Designing a minibinder for holo-[acyl-carrier-protein] synthase

The binder covers a largely helical patch on holo-[acyl-carrier-protein] synthase from a Marinimicrobia bacterium, where acidic side chains lie beside hydrophobic ones and neighbouring loops extend the surface. Nothing here has been tested at the bench: structures and effects on binding are all computer predictions.

Target sequence: MTELSIGVDIVSIDRVEKILNSDISGRFLDRVFTDEEIIYCESRVRPSQHFAGRFAAKEAVKKAIMSKGMNYQTIFKDIEIKSKYNGAPFVKLPIKYSSNFSCECSISHDSDSAVAFVIMQKK

Starting binder: GLEKKLQRIKKLIKTKEQRNILVKILEQIEKDKPDPKIVAENQKELDKLPEDKKVKVQHVADFVKRQKEKGILSKKDIQEIMDFLKKLN

Predicted complex (target, then binder):
Amino acid sequence: MTELSIGVDIVSIDRVEKILNSDISGRFLDRVFTDEEIIYCESRVRPSQHFAGRFAAKEAVKKAIMSKGMNYQTIFKDIEIKSKYNGAPFVKLPIKYSSNFSCECSISHDSDSAVAFVIMQKK
Amino acid sequence: GLEKKLQRIKKLIKTKEQRNILVKILEQIEKDKPDPKIVAENQKELDKLPEDKKVKVQHVADFVKRQKEKGILSKKDIQEIMDFLKKLN
């Protein structure tokens, strides 16, 4: 029996950019993103686009976890979206999920939004 | 500010090998006219690191370069980052 779950999320790049330009940007960054994610996104030409993509990916992972009937008490920071040298994203799950589940991720953007799609599957 | 950036860099750049090569890379980023010979030598040294460690050095280097281009980090700030890395050994 295949136990596959899916998560998808769409995030407004403009909304993220407004947060990043506001006085709450530091709290938002520290609450949601790891230091590696912040360094990576701020290394890019359009940081807001990359932050939006990672935020969408974290939300998609949480939705995939919830669709398996598990508690979604996982903190955003505990779901890390890393980049390979070629820029391709991959998900680092918290240990309590990664020992039993694999997670695949794809992120895409247009000028307005970032979308992330996640497949989570029992190992 | 700069202190928060220093702490993030410290968390990513954990080994003496990473810090040493990052300092060499940042020396060239700080310059108005980087020496292409030294840049190439730095790249060869960076390529000797395991992929995970190499990627983190590259991301921090790109971050500093971007922040300098935007006028957020000055030459003095980049010197402070290099000094901080040297103090960590």

On the binder's first helix, Lys4 forms a salt bridge with target Asp30, Lys11 with target Asp35, and Arg8 with both. Binder Arg8 also lies against target Asp35, Ile38 and Ile39, and binder Leu12 against target Asp35, Glu36 and Ile39. On the binder's fourth helix, Lys54 and Val55 meet target Tyr85, His59 meets target Tyr40, Phe63 covers target Ile39, Glu42 and Ser43, and Arg66 rests on target Ser43 and Val45.

Each round makes replacements in the working design, the best binder so far, and is compared with it.

Round 1. What happens with R8K, L12Y and D62E?

Prediction: Computed binding goes down sharply, and the binder cannot be placed reliably. Lysine keeps the charge of binder Arg8 but lacks the broad guanidinium group suited to bridging aspartates. Tyrosine may crowd the site of binder Leu12, while binder Asp62 only grazes the target to begin with.

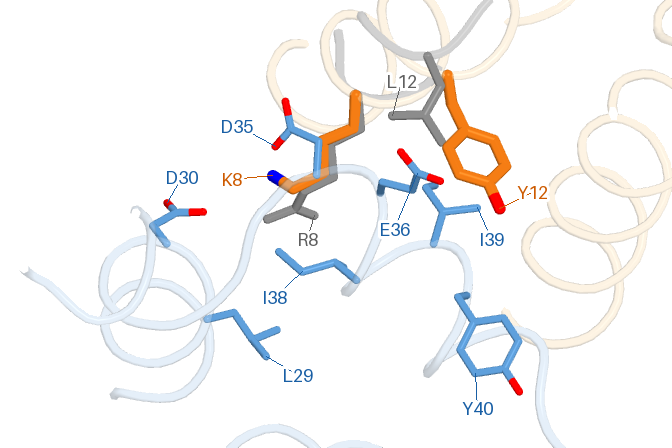
R8K and L12Y near target Asp30, Asp35 and Ile39, with old side chains gray, new ones orange and target residues blue. Each close-up shows one of several predicted models, with close polar atoms joined by dashes; the discussion ignores those that don't recur across predictions.

Round 2. How do K4N, R8K and L12E fare?

Prediction: They are expected to hurt badly, leaving no dependable binding position. Asparagine removes the charge that pairs with target Asp30, and glutamate puts an acid where leucine meets target Asp35 and Glu36. Lost attraction and added repulsion are both plausible causes.

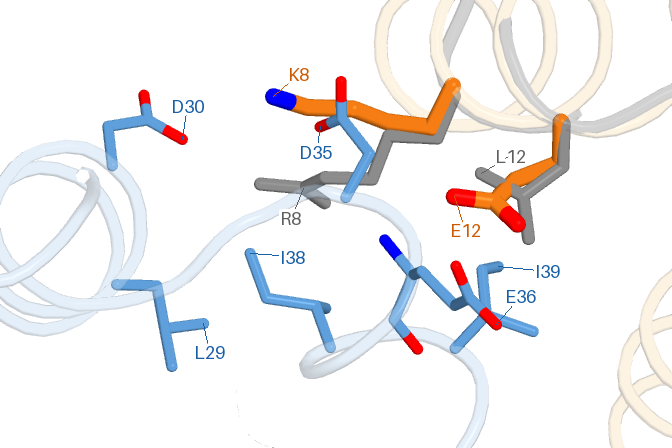
R8K and L12E laid onto the earlier pose, near target Asp30, Asp35 and Glu36.

Round 3. What follows from L12F, E51L and V60A?

Prediction: Computed binding goes far down, and the pose becomes uncertain. Binder Glu51 and Val60 only brush target Tyr85 and Ile39, respectively. A rigid ring may fit poorly in place of binder Leu12, although the changes to the fourth helix could matter too.

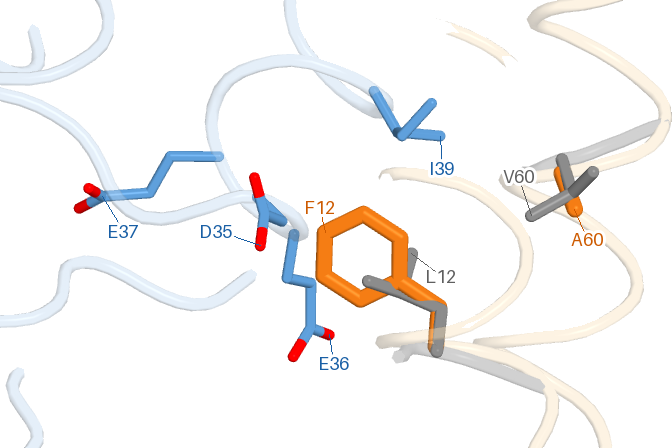
L12F and V60A laid onto the earlier pose, beside target Asp35, Glu36 and Ile39.

Round 4. What do K4R, L12N and V55E do?

Prediction: The set is expected to hurt greatly. Binder Arg4 keeps the bridge to target Asp30, but binder Asn12 loses contact with target Asp35, and binder Glu55 hardly reaches target Tyr85. Giving up hydrophobic packing seems to outweigh gains elsewhere, including a hydrogen bond from binder Arg66 to the backbone of target Ser43.

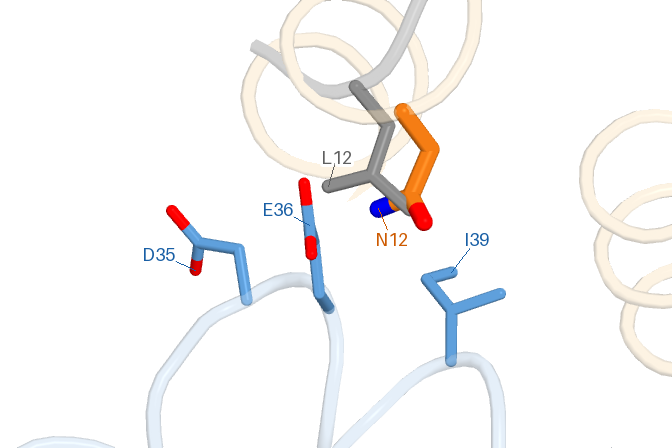
L12N beside target Asp35, Glu36 and Ile39.

Round 5. How does the binder respond to R8W, K11E and F63I?

Prediction: Computed binding goes down steeply, with no trustworthy pose. The binder gives up the positive partners of target Asp35 and offers it an acid instead, which probably repels it. Isoleucine also lacks the flat face that binder Phe63 presents to the target helix.

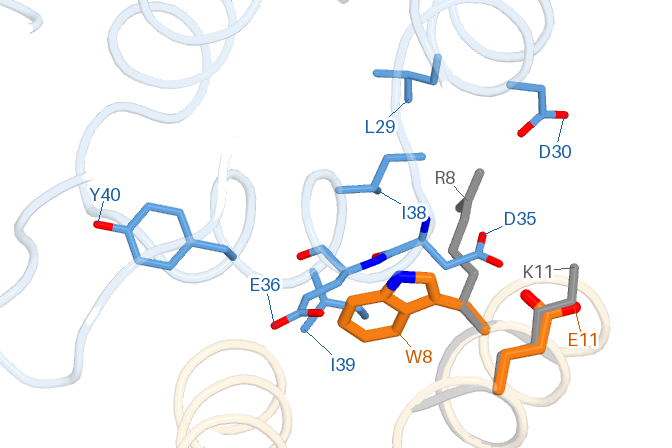
R8W and K11E laid onto the earlier pose, near target Asp30, Asp35 and Ile39.

Round 6. What comes of K4R, F63W and R66K?

Prediction: Together they are expected to hurt severely. The bridge to target Asp30 survives, and binder Trp63 gains a hydrogen bond to target Glu42 but loses target Ser43. Binder Lys66 no longer reaches target Val45. Packing at this end of the patch may be worth more than the added bond.

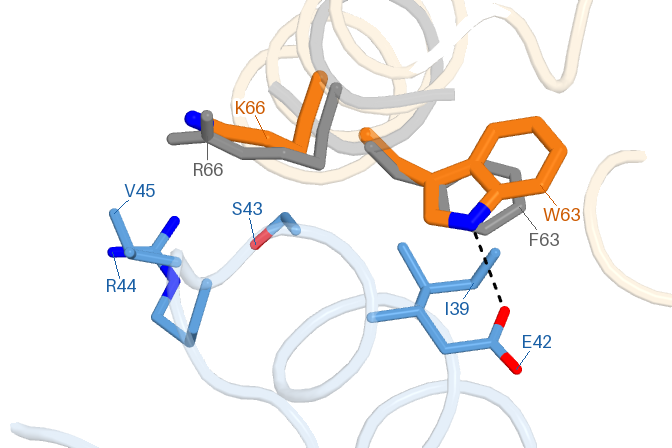
F63W and R66K with target Ile39, Glu42, Ser43 and Val45.

Round 7. Where do R8E, F63A and Q67N lead?

Prediction: Computed binding goes down a long way, and no clear placement emerges. Glutamate reverses the charge facing target Asp30 and Asp35, while alanine removes the ring covering target Ile39. Either could be costly. Binder Gln67 starts with only a glancing contact to target Glu42.

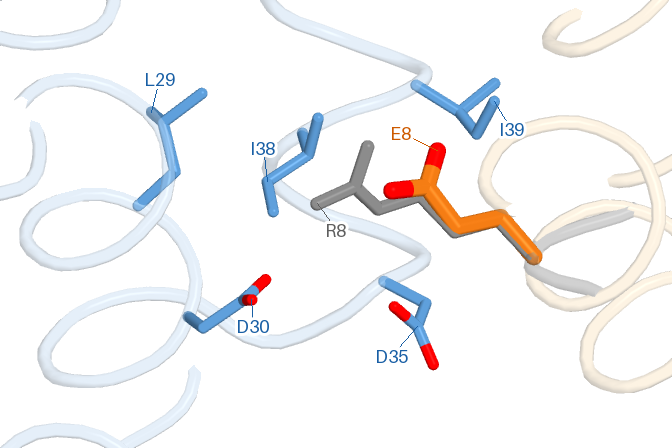
R8E laid onto the earlier pose, near target Asp30 and Asp35.

Round 8. What is the effect of R8L, K56Q and K70H?

Prediction: This combination is expected to hurt heavily, and its pose is unresolved. Leucine offers hydrocarbon to target Ile38 and Ile39 but cannot form arginine's salt bridges. The replaced binder lysines only skim the target, though losing their charge may also lessen attraction to this acidic surface.

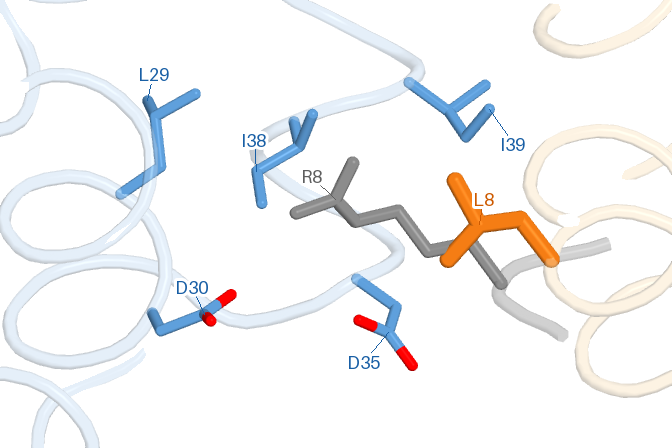
R8L among target Asp30, Asp35, Ile38 and Ile39.

Round 9. How do K4Y, D52W and H59Y turn out?

Prediction: Computed binding goes down drastically, without a reliable pose. K4Y removes the charge paired with target Asp30, and H59Y may overfill the space beside target Tyr40. Binder Asp52 has no lasting target contact, so the part played by D52W is unclear.

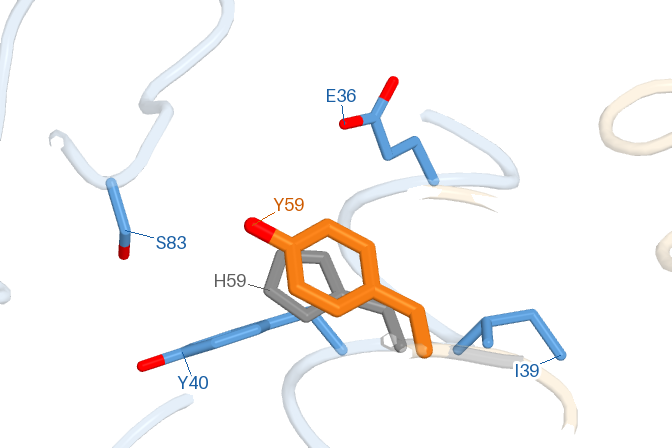
H59Y near target Glu36, Ile39, Tyr40 and Ser83.

Round 10. What happens with R8K, V60I and F63A?

Prediction: They are expected to hurt a great deal, and the binder's position is uncertain. Binder Arg8 and Phe63 both touch target Ile39, so shrinking them plausibly loosens both helices. A slightly larger side chain at binder position 60, previously a marginal contact, does not rescue the set.

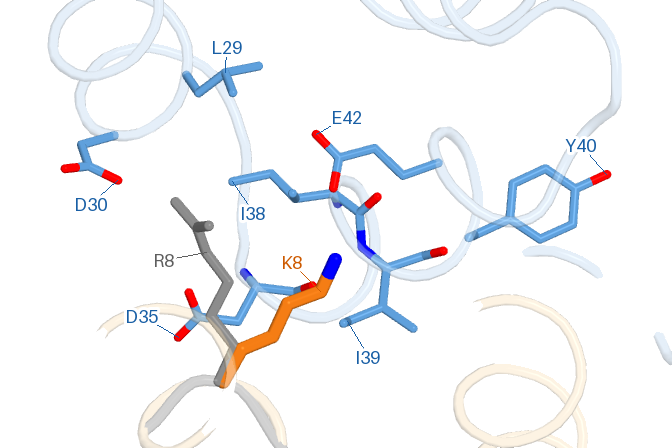
R8K laid onto the earlier pose, near target Asp30, Asp35 and Ile39.

Round 11. What do L12Y, F63K and R66W bring?

Prediction: Computed binding goes far down, with no settled pose. Flexible, charged lysine is probably a poor substitute for the ring over target Ile39, even with target Glu42 nearby. The bulky aromatics at binder positions 12 and 66 may also be hard to accommodate.

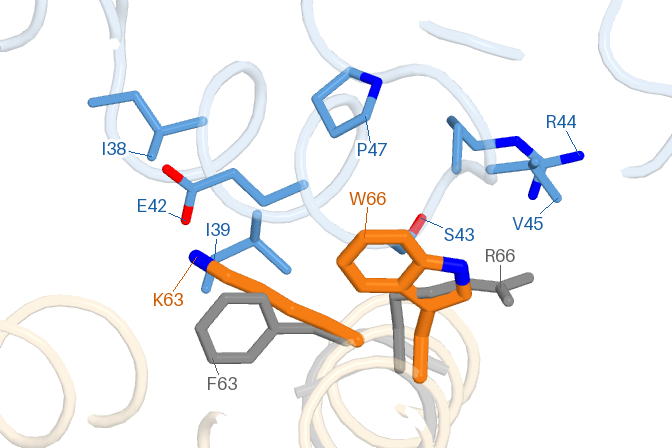
R66W and F63K laid onto the earlier pose, near target Ile39, Glu42 and Val45.

Round 12. How do I13A, R66M and K70R fare?

Prediction: Computed binding goes up, and all three enter the working design. Where binder Lys70 only grazes target Pro47, arginine lies against target Val45 and Pro47 and hydrogen bonds to the backbone of target Arg44 and Val45. Binder Met66 preserves the packing with target Ser43 and Val45, and binder Lys11 settles against target Asp35. Binder position 13, in a loop, stays off the interface. Arginine's reach and hydrogen bond donors suit exposed loop backbone, a plausible explanation, but no replacement is tested alone.

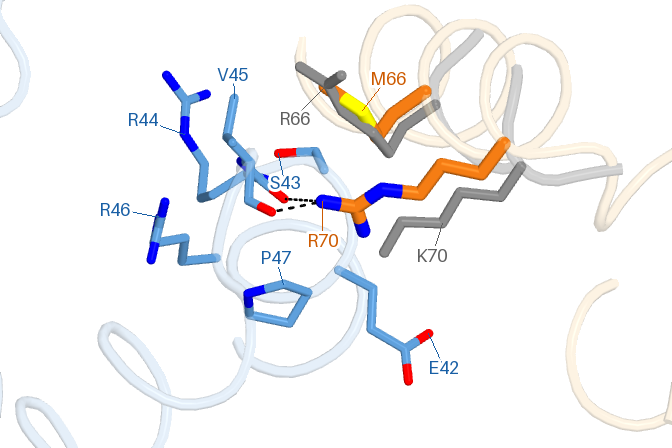
R66M and K70R beside target Ser43, Arg44, Val45 and Pro47.

Round 13. What follows from K4R, D62R and F63K?

Prediction: These are expected to hurt badly, and the complex has no dependable arrangement. The ring of binder Phe63 is lost again, and D62R puts a positive charge near target Arg44, possibly repelling it. K4R keeps its salt bridge in earlier rounds, but that does not prove it harmless.

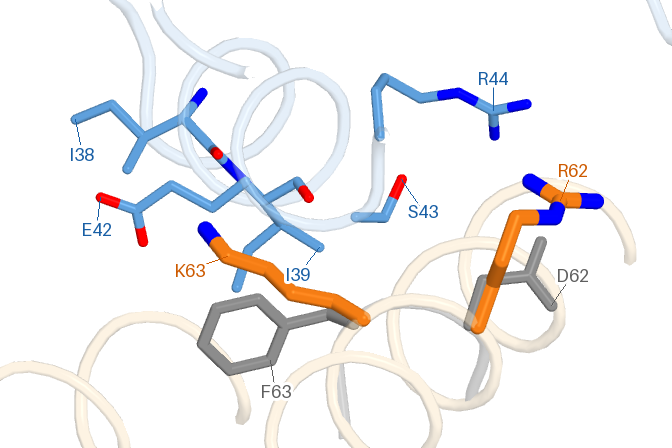
F63K and D62R laid onto the earlier pose, near target Ile39, Ser43 and Arg44.

Round 14. What comes of R8K, H59K and F63R?

Prediction: Computed binding goes down sharply, and placement is unreliable. The binder rings that meet target Tyr40 and Ile39 both become long, charged chains. Extra positive charge apparently cannot stand in for shape, even on an acidic target patch.

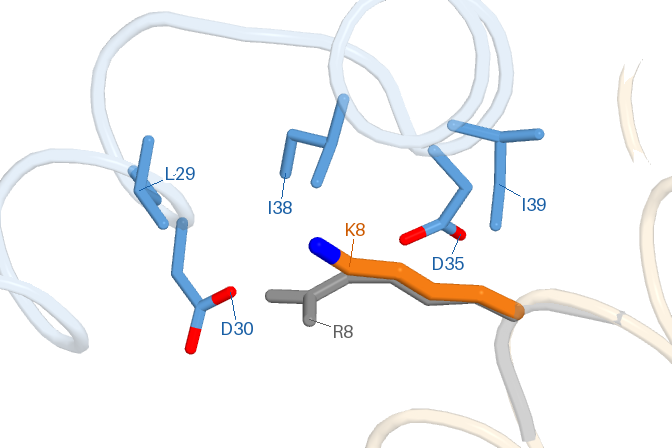
R8K laid onto the earlier pose, beside target Asp30, Asp35 and Ile38.

Round 15. How does the binder respond to K11R, L12A and R70L?

Prediction: The changes are expected to hurt greatly. Binder Arg11 keeps the bridge to target Asp35, but binder Ala12 and Leu70 lose steady contact with the target. Alanine is probably too short, and leucine's side chain cannot hydrogen bond to the loop. Binder Lys56 gains a bridge to target Glu36 while approaching the like charge of target Lys82.

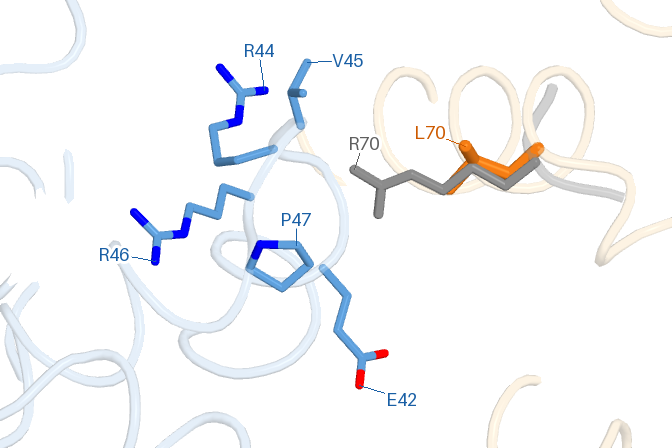
R70L near target Glu42, Arg44, Val45 and Pro47.

Round 16. What do I29V, P50S and L73F do?

Prediction: They are expected to help, and the working design takes all three. Binder position 29 lies in the second helix and positions 50 and 73 in loops, none steadily touching the target before or after. Elsewhere, binder Gln43 gains a hydrogen bond to target Tyr85, and binder Glu51 to that residue's backbone. Binder Arg70 loses its packing with target Val45, and binder Lys56 nears target Lys82. A small adjustment of the fold is possible, but the contacts offer no direct explanation.

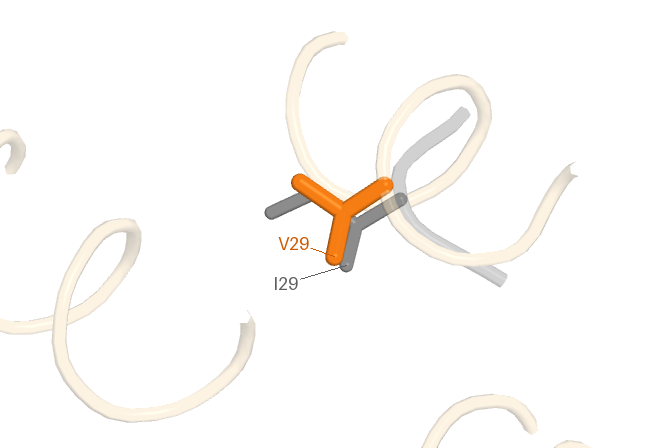
I29V, with no target residue close enough to be drawn.

Round 17. Where do E17K, Q18M and E69K lead?

Prediction: Computed binding goes down steeply, and the binder sits differently. None of the original residues holds a target contact, but Met18, on the binder's second helix, now touches target Asp110 and Val115, outside the original patch. The new hydrophobic side chain and the charge reversals may favor a competing placement.

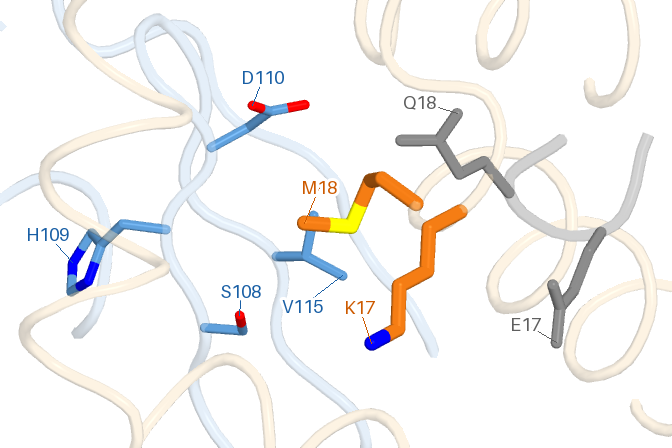
Q18M and E17K near target Asp110 and Val115, with the old binder laid onto the new pose.

Round 18. What is the effect of Q43K, K53L and E69K?

Prediction: Computed binding stays about level, and the working design is unchanged. Position 43, on the binder's third helix, loses its hydrogen bond to target Tyr85, and a salt bridge that binder Asp62 makes with target Arg44 in the working design also disappears. Binder positions 53 and 69 remain off the interface. Neither lost contact appears essential.

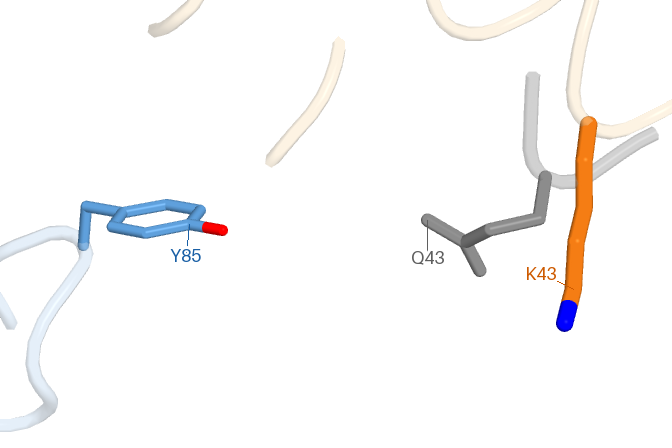
Q43K beside target Tyr85.

Round 19. How do K4H, R8H and Q67N turn out?

Prediction: The set is expected to hurt severely. The histidines, mostly uncharged at neutral pH, hydrogen bond to target Asp30 and Asp35 in place of the salt bridges. Binder His8 retains the packing, which suggests that charge matters here. However, the shorter binder Asn67 also loses glutamine's bond to the backbone of target Glu42, and the hydrogen bonds to target Tyr85 and packing with target Pro47 vanish.

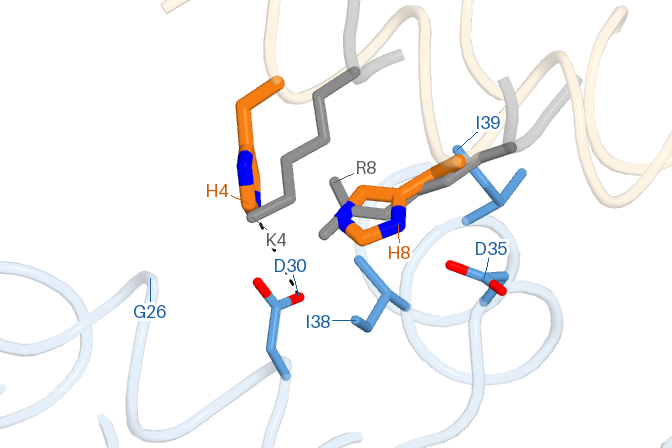
R8H and K4H near target Asp30, Asp35, Ile38 and Ile39.

The best design overall comes from round 16. It carries I13A, I29V, P50S, R66M, K70R and L73F, has a confidently modelled interface, and is predicted to bind better than the start.

Final binder: GLEKKLQRIKKLAKTKEQRNILVKILEQVEKDKPDPKIVAENQKELDKLSEDKKVKVQHVADFVKMQKERGIFSKKDIQEIMDFLKKLN

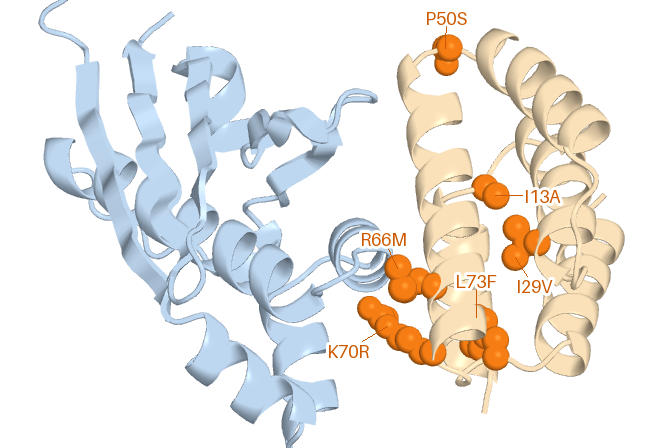
The whole final complex, with the target pale blue, the binder pale orange and side chains that differ from the start as orange spheres.

Because replacements always come in groups, the preferences at single positions are inferences. On the binder's first helix, the predictions favor positive side chains facing target Asp30 and Asp35: lysine at binder positions 4 and 11, and arginine at 8, where it both bridges and packs. Binder position 12 suits a medium-sized hydrophobic residue, leucine, against target Ile39.

On the binder's fourth helix, they favor Val55 against target Tyr85, His59 against target Tyr40, and the flat ring of Phe63 across target Ile39, Glu42 and Ser43. Methionine at binder position 66 together with arginine at 70 combines packing with hydrogen bonds to the target backbone, at Glu42 and Arg44 in the final complex. The predictions argue against neutralizing or reversing the charges that face the target aspartates, resizing binder Leu12 or Phe63, and trading hydrophobic packing for polar groups. Even arginine to lysine at binder position 8 appears only in designs whose computed binding goes far down.